The target is an acylphosphatase from an unclassified Elusimicrobiota bacterium, and the sequence used here may be one domain of the protein. Acylphosphatases are small enzymes that hydrolyze acyl phosphates. The site of interest combines loop, helix and strand, and the binder is a 119-residue nanobody. All structures and binding outcomes below come from computer prediction, not from measurement.

Target sequence: MVESCHIIFKGRVQGVGFRYTVMDIARTYPVKGFVRNLITGDVEVKVEGEKKIIEDFIKSIEKEMKRYIRKSEIDWGEYSGEFSKFEVRF

Starting nanobody: QVQLQESGGGLVQAGGSLRLSCAASGSTFSDYDMGWYRQAPGKLRELVAAIASNGRTFYADSVKGRFTISRDNAKNTVYLQMNSLKAEDTAVYYCNADLGGGGGFGAYWGQGTQVTVSS

Modelled complex:
Amino acid sequence: MVESCHIIFKGRVQGVGFRYTVMDIARTYPVKGFVRNLITGDVEVKVEGEKKIIEDFIKSIEKEMKRYIRKSEIDWGEYSGEFSKFEVRF
Amino acid sequence: QVQLQESGGGLVQAGGSLRLSCAASGSTFSDYDMGWYRQAPGKLRELVAAIASNGRTFYADSVKGRFTISRDNAKNTVYLQMNSLKAEDTAVYYCNADLGGGGGFGAYWGQGTQVTVSS
Repeated sequence: MVESCHIIFKGRVQGVGFRYTVMDIARTYPVKGFVRNLITGDVEVKVEGEKKIIEDFIKSIEKEMKRYIRKSEIDWGEYSGEFSKFEVRF
Repeated sequence: QVQLQESGGGLVQAGGSLRLSCAASGSTFSDYDMGWYRQAPGKLRELVAAIASNGRTFYADSVKGRFTISRDNAKNTVYLQMNSLKAEDTAVYYCNADLGGGGGFGAYWGQGTQVTVSS
């Protein structure tokens, strides 16, 4: 089933190539959505795809950026269908 | 806030090279993640290369191995060295700055510089 997931990554996550790492990882998964820096110092990801695929996508991010992430806040929600690709947002 | 000025675009033969520069005005340049995006006619703007404030780099698959992004924080400048240029690299190239760390927000864009690759 296609679902929506909203993630807030907290920690030393800005200025370390986090968004660009997410972009690299997203290339290998059939997912759509965005990654962006928040004014709070956090990194926001909103992603849509099959639930198992999204879970693996998140695990890959957490593995790659382990030393920078203090906490990942994950919220599942309804598929919106609003994204045509995975991109950096501002 | 920051203002960005691109330079170095132009007409070049396929296989040739260009070096784009993006000079930033304003304080705190070393805190910005810097990037180059491009937009060809009829296409969406796409990320080409980026360099984080800590120096970590990213390249789109279509340019990896041919393009190199670098930054000189003393000169408040980011560069894109473009080698082995192809017709499909023809686009307007935009410099982007996005403040990292807490308390910042927003992205800043230059006005763009045209790169045209002829056969």

Residues are numbered sequentially along each chain, without an antibody numbering scheme. The site includes the target's Q14 to G17 loop, helical residues such as R19, Y20, T21, R27 and E64, the stretch from N37 to G41, and F90 at the C-terminus. Each step introduces mutations into the nanobody and compares the result with the parent sequence, meaning the best design so far. Mutations come in pairs, so an outcome belongs to both.

The first step is A50L/F58Q, in CDR2. Both original residues rest against target Y20, and F58 also lies along target M23, D24 and R27. Applied to the parent sequence, the pair is predicted to strongly disfavor binding. No reliable binding mode emerges, and the starting sequence stays. Leucine may crowd the tyrosine, while glutamine gives up an aromatic face suited to lying on a helix.

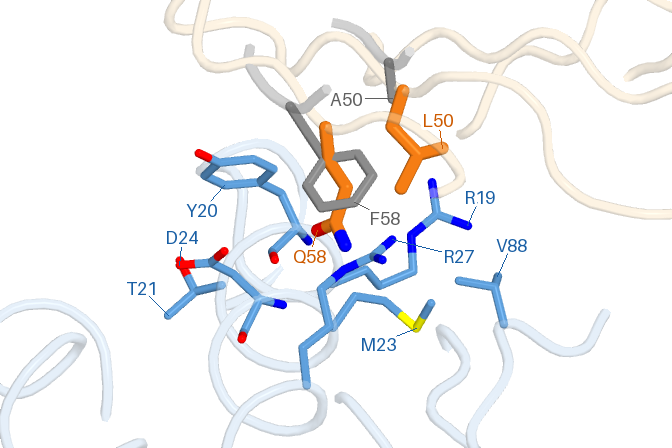
A50L/F58Q near target Y20, M23, D24 and R27, with old side chains in gray, new ones in orange and target residues in blue. In every panel, a dashed line is a polar contact in that particular model; the discussion ignores those that don't recur across predictions.

N96G/L99I alters CDR3, where N96 contacts target F90 and L99 only grazes target Q14 and N37. With these mutations, the binder is predicted to grip the target worse. Its placement becomes uncertain, and the pair is dropped. Glycine removes the side chain that meets F90 and may loosen the base of the loop, though isoleucine could contribute too.

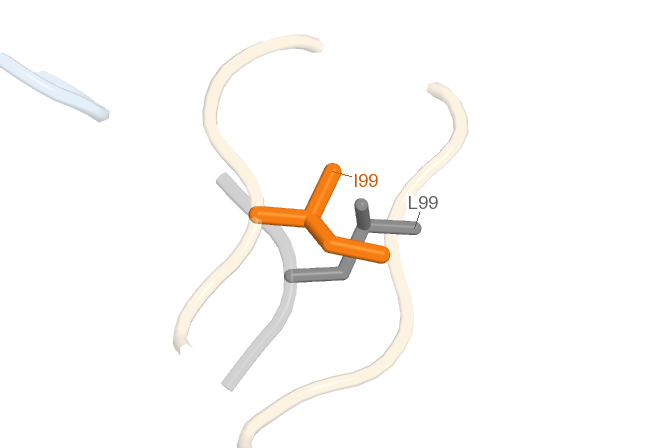
L99I, with no target residue close enough to be drawn.

G103F/G104L replaces two CDR3 glycines that just brush target I39. When it is introduced, the modelled complex is tighter, and this variant becomes the parent sequence. Neither new side chain makes a lasting contact with the target. Instead, neighboring F105 extends its contact from target I39 to N37 and L38, while binder L47 leaves target Y20. The benefit is probably indirect: replacing glycines restricts a flexible loop and may position F105 better.

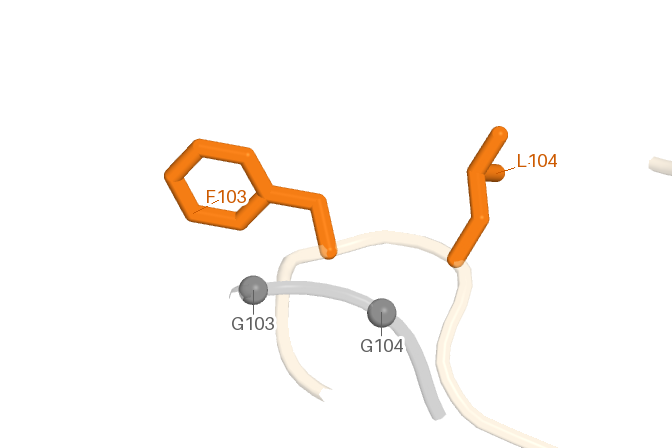
G103F/G104L, with the old binder laid onto the new pose and no target residue close enough to be drawn.

S53R/R56N returns to CDR2. S53 hydrogen-bonds to the backbone of target G15, while R56 touches target G17 and hydrogen-bonds to T21. This variant is predicted to lose affinity and is set aside. R53 leans on G15 without the hydrogen bond, and N56 bonds to the backbone of target V16 instead of reaching T21. Binder N54 loses its own bond to that backbone. New contacts, including binder L44 with target K85, apparently do not make up for the rearranged polar network.

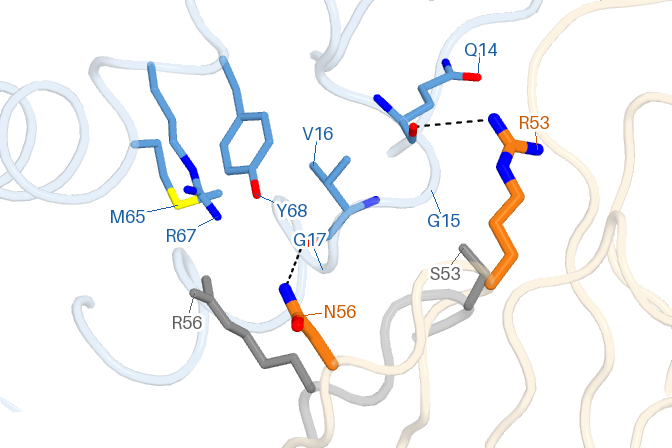
S53R/R56N beside target Q14, G15, V16 and G17.

In D33E/F58M, the CDR1 aspartate being replaced forms a salt bridge with target R19 and touches Y20, and F58 lies against target Y20, M23 and R27. The pair is predicted to strongly disfavor binding. The nanobody finds no dependable orientation, so the parent sequence stands. Both mutations look conservative, but glutamate carries its charge farther out and methionine lacks a flat ring, which suggests that shape matters at one or both positions.

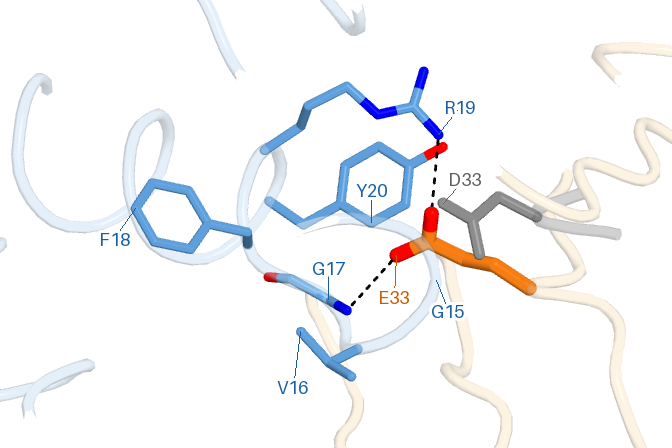
D33E beside target G15 to G17, R19 and Y20.

S53T/N54M changes two residues that hydrogen-bond to the target's loop backbone, S53 at G15 and N54 at V16, which it also rests against. The resulting binder has a weaker predicted grip and is not kept. T53 preserves the bond to G15, but M54 makes no consistent contact, and binder F58 slips away from target M23 and R27. Methionine may be too long and nonpolar to settle beside this exposed backbone.

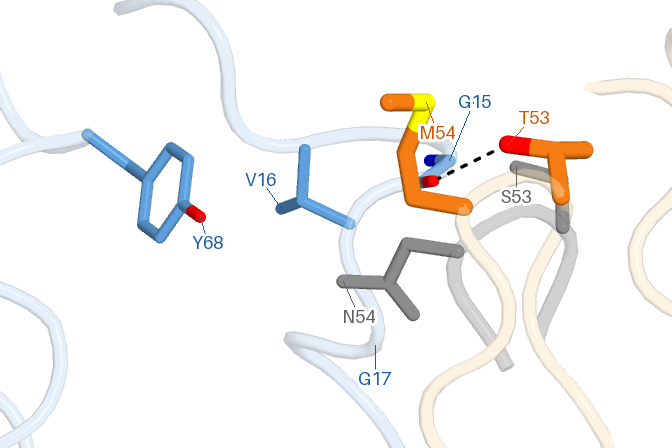
S53T/N54M near target G15, V16, G17 and Y68.

R56G/G101T removes the arginine that meets target G17 and T21, and adds a side chain to the CDR3 glycine whose backbone hydrogen-bonds to target Q14. The modelled complex is much weaker. It has no well-defined arrangement, and the pair is discarded. Glycine cannot replace the reach of arginine, and a branched threonine may distort the backbone that meets Q14.

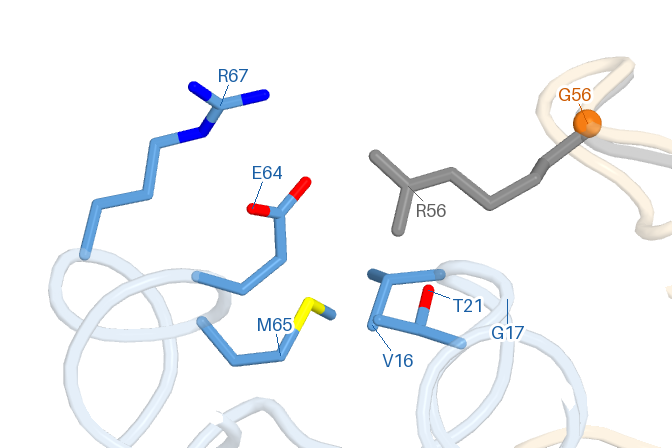
R56G near target V16, G17, T21 and E64.

D33S/F105L acts on separate parts of the site: D33 pairs with target R19 and touches Y20, while F105 covers target N37, L38 and I39. The variant suffers a large predicted loss of affinity. No trustworthy pose is found, and the parent sequence is unchanged. Serine cannot form the salt bridge and leucine offers less surface than phenylalanine, so two anchors may be weakened at once.

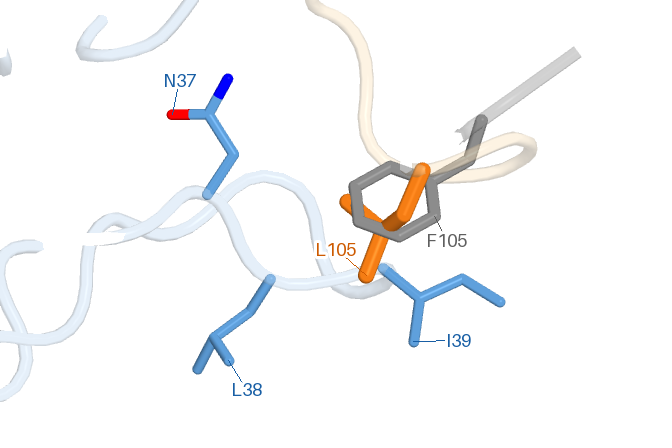
F105L beside target N37, L38 and I39.

G101R/F105V changes the glycine bonded to target Q14 and the ring covering target N37 to I39. Applied to the parent sequence, it disfavors binding in the prediction and goes no further. R101 only skims Q14, without the backbone hydrogen bond, and V105 makes only glancing contact with the ring's former partners. Valine is probably too short to span that patch, and arginine gains nothing evident from its length or charge.

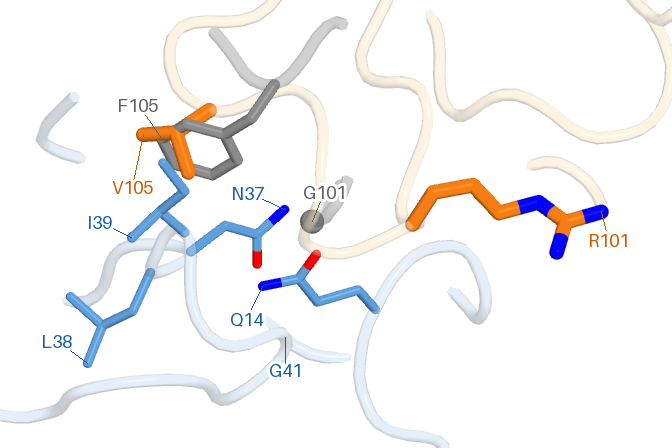
G101R/F105V near target Q14, N37, L38, I39 and G41.

A50L/N96V puts branched hydrophobic side chains where A50 meets target Y20 and N96 meets target F90. With them, the binder is expected to grip the target far worse. The model cannot place it with confidence, and neither mutation is kept. A50L has now appeared in two heavy losses, which hints that there is little room beside Y20, although it is never tested alone.

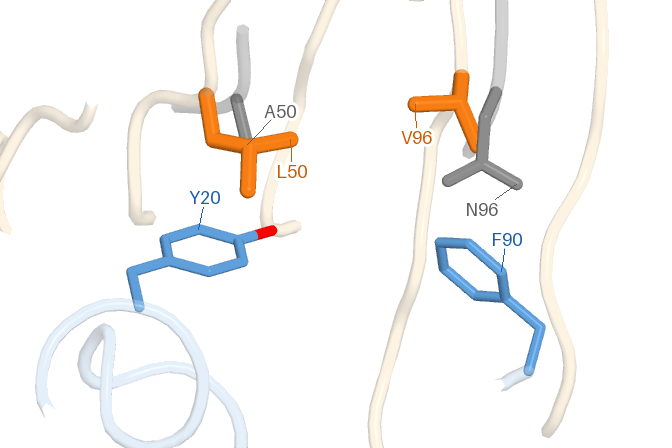
A50L/N96V with target Y20 and F90.

D33S/Y59E replaces the aspartate at target R19 and Y20, along with a CDR2 tyrosine whose backbone hydrogen-bonds to target R27. When the pair is introduced, the predicted complex is much weaker. Its geometry is unresolved, and the parent sequence remains. Glutamate might seem a good match for a nearby arginine, but the original contact uses the main chain, so the new side chain need not point toward R27. The missing salt bridge to R19 is the likelier problem.

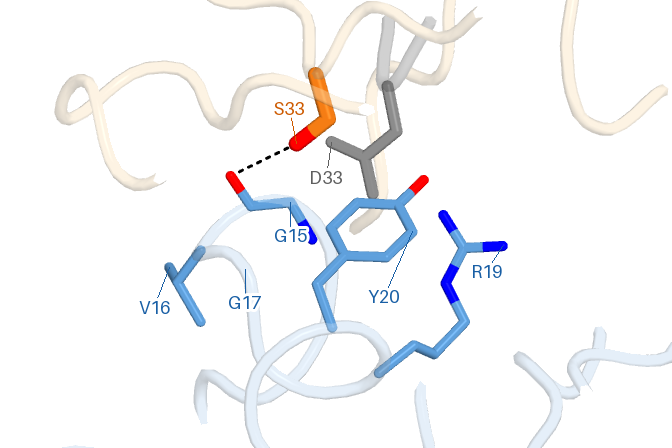
D33S beside target G15, V16, G17, R19 and Y20.

S53Y/Y59S exchanges a serine and a tyrosine that hydrogen-bond to target G15 and R27, respectively. This variant loses predicted affinity and is dropped. Y53 scarcely reaches G15, S59 has no stable contact, and binder N54 lets go of target V16, although binder D33 gains contacts with target G15 and G17. Tyrosine, like arginine earlier, seems too long to reproduce serine's close bond to the loop.

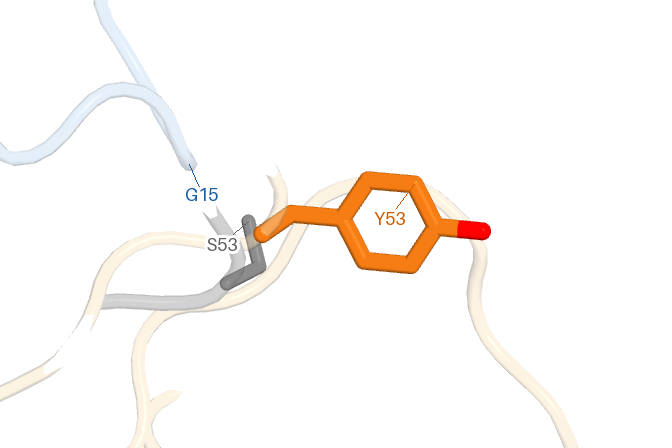
S53Y beside target G15.

T57E/L99H involves two peripheral residues: T57 in CDR2 brushes target D24, and L99 has no persistent contact in the current parent sequence. The pair is predicted to favor binding and is carried forward. Neither new residue engages the target steadily. Elsewhere, main-chain hydrogen bonds form between binder N54 and target G15 and between binder G102 and target I39, while binder D33 loses contact with target Y20. The loops may sit more favorably, but the contacts do not show how the mutations bring this about.

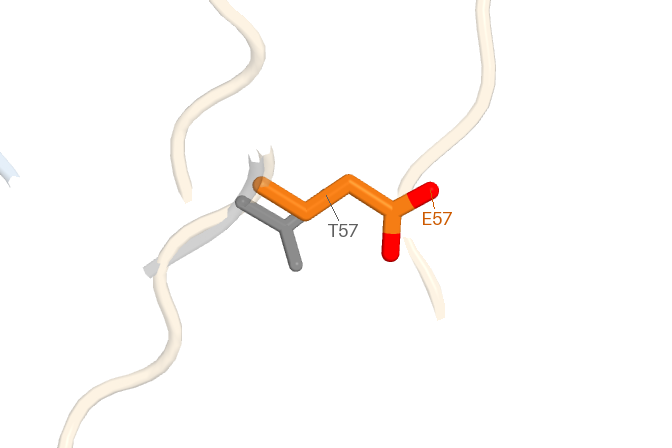
T57E, with no target residue close enough to be drawn.

N54T/E57T replaces the asparagine that bonds to target G15 and rests on V16, and restores threonine at position 57, where glutamate has no regular partner. With this pair, the binder grips the target better in the model, giving a new parent sequence that retains H99. T54 only grazes target Y68, but binder D33 now touches target G15 and Y20 and hydrogen-bonds to the G17 backbone. Binder F58 moves off target M23, D24 and R27. A compact residue at 54 may let the nanobody settle closer around D33, and E57 is evidently dispensable.

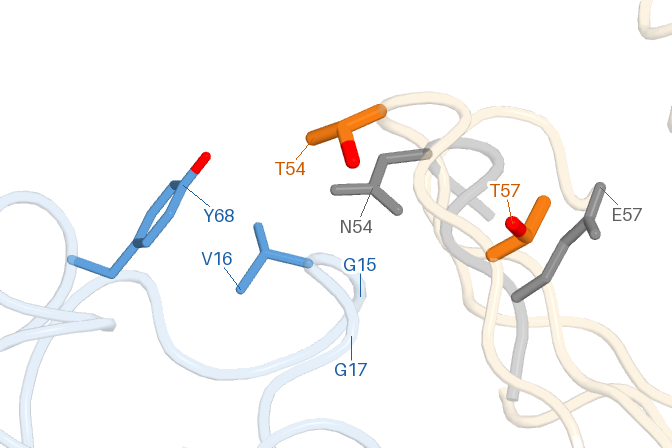
N54T/E57T with target G15, V16, G17 and Y68.

D33L/T54G replaces that aspartate, with its contacts to target G15, G17, R19 and Y20, and the threonine that skims target Y68. The computed complex is much weaker, so the parent sequence is retained. L33 keeps only the contact with Y20, G54 has no steady partner, and binder D98 no longer lies snugly against target R19. Leucine is close to aspartate in shape but can form neither the salt bridge nor the hydrogen bond, which probably explains much of the loss.

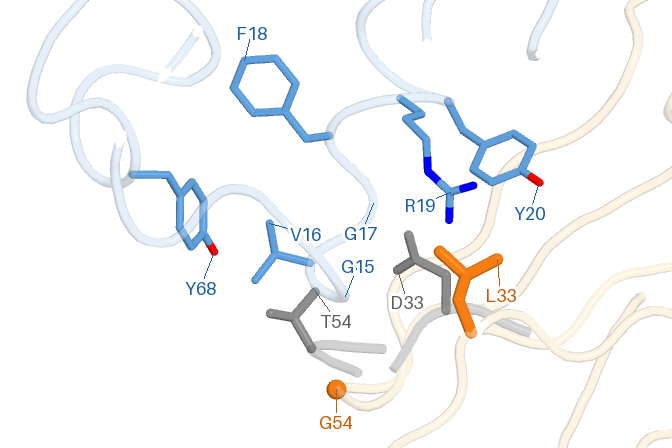
D33L/T54G near target G15 to G17, R19, Y20 and Y68.

Y32H/G101A changes a CDR1 tyrosine that lightly touches target G15 and a glycine that now only brushes target Q14 and I39. The variant gains predicted affinity and becomes the parent sequence. H32 stays marginal to G15, while A101 restores the backbone hydrogen bond to Q14. A methyl group may steady the loop without the bulk of the threonine or arginine tried here earlier, though histidine could share the credit.

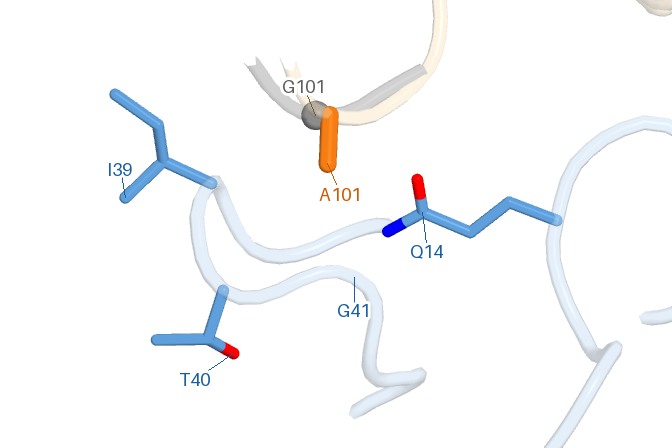
G101A near target Q14, I39, T40 and G41.

F58W/D98Y enlarges the ring now lying on target G17, Y20 and T21, and replaces a CDR3 aspartate that contacts target R19 and F90 and forms a salt bridge with R19. The pair is predicted to strongly disfavor binding and is not adopted. W58 keeps the same partners, and Y98 touches R19, F90 and N37, hydrogen-bonding to the N37 backbone. Binder D61 also gains a salt bridge with target R27. However, the charge pairing at position 98 disappears, as does the bond from binder A101 to target Q14. The added contacts apparently cannot replace these, and tryptophan may also fit less well.

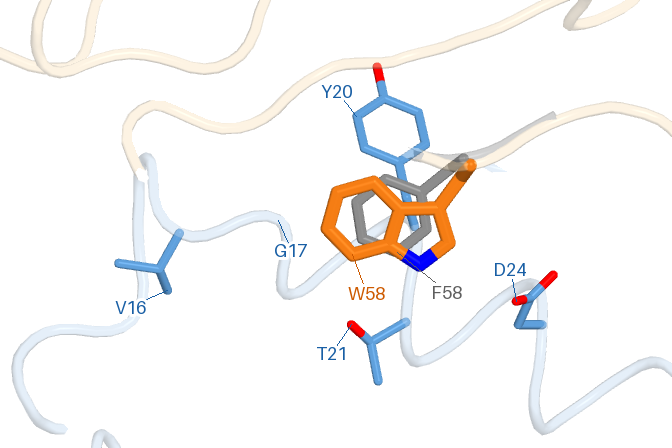
F58W near target G17, Y20, T21 and D24.

The best design overall carries Y32H/N54T/L99H/G101A/G103F/G104L. It has a confidently modelled interface and is predicted to bind far better than the starting nanobody.

Final nanobody: QVQLQESGGGLVQAGGSLRLSCAASGSTFSDHDMGWYRQAPGKLRELVAAIASTGRTFYADSVKGRFTISRDNAKNTVYLQMNSLKAEDTAVYYCNADHGAGFLFGAYWGQGTQVTVSS

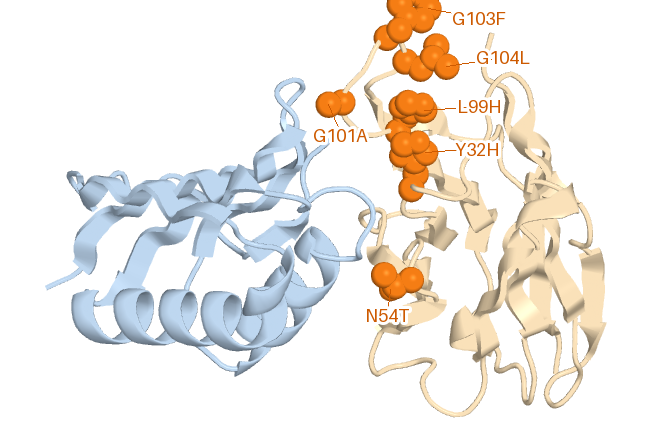
The whole final complex, with the target in pale blue, the binder in pale orange and side chains that differ from the start as orange spheres.

The predictions favor a binder that meets target R19 with short acidic side chains at positions 33 and 98. Every pair that replaces either aspartate fares much worse, even when the charge is kept with glutamate. Target Y20 is best accommodated by a small A50 and a phenylalanine at 58, supported by binder Y37 and L47. Target F90 sits against binder Y37, D98, A107 and W109, while target N37 to I39 favors the broad ring of F105 over leucine or valine. Along the target's Q14 to G17 loop, compact residues do best: S53 and A101 supply hydrogen bonds, and A52 and T54 rest against target V16. The long, positive R56 reaches target E64.

Because the mutations are paired, these preferences are inferences. They argue against bulk at 50, 53 and 101, against stripping the side chain from 56 or 96, and against trading a salt bridge to R19 for more contact surface. The predicted gains come from leaving these anchors intact and adjusting lightly engaged loop positions around them, particularly the glycine-rich part of CDR3.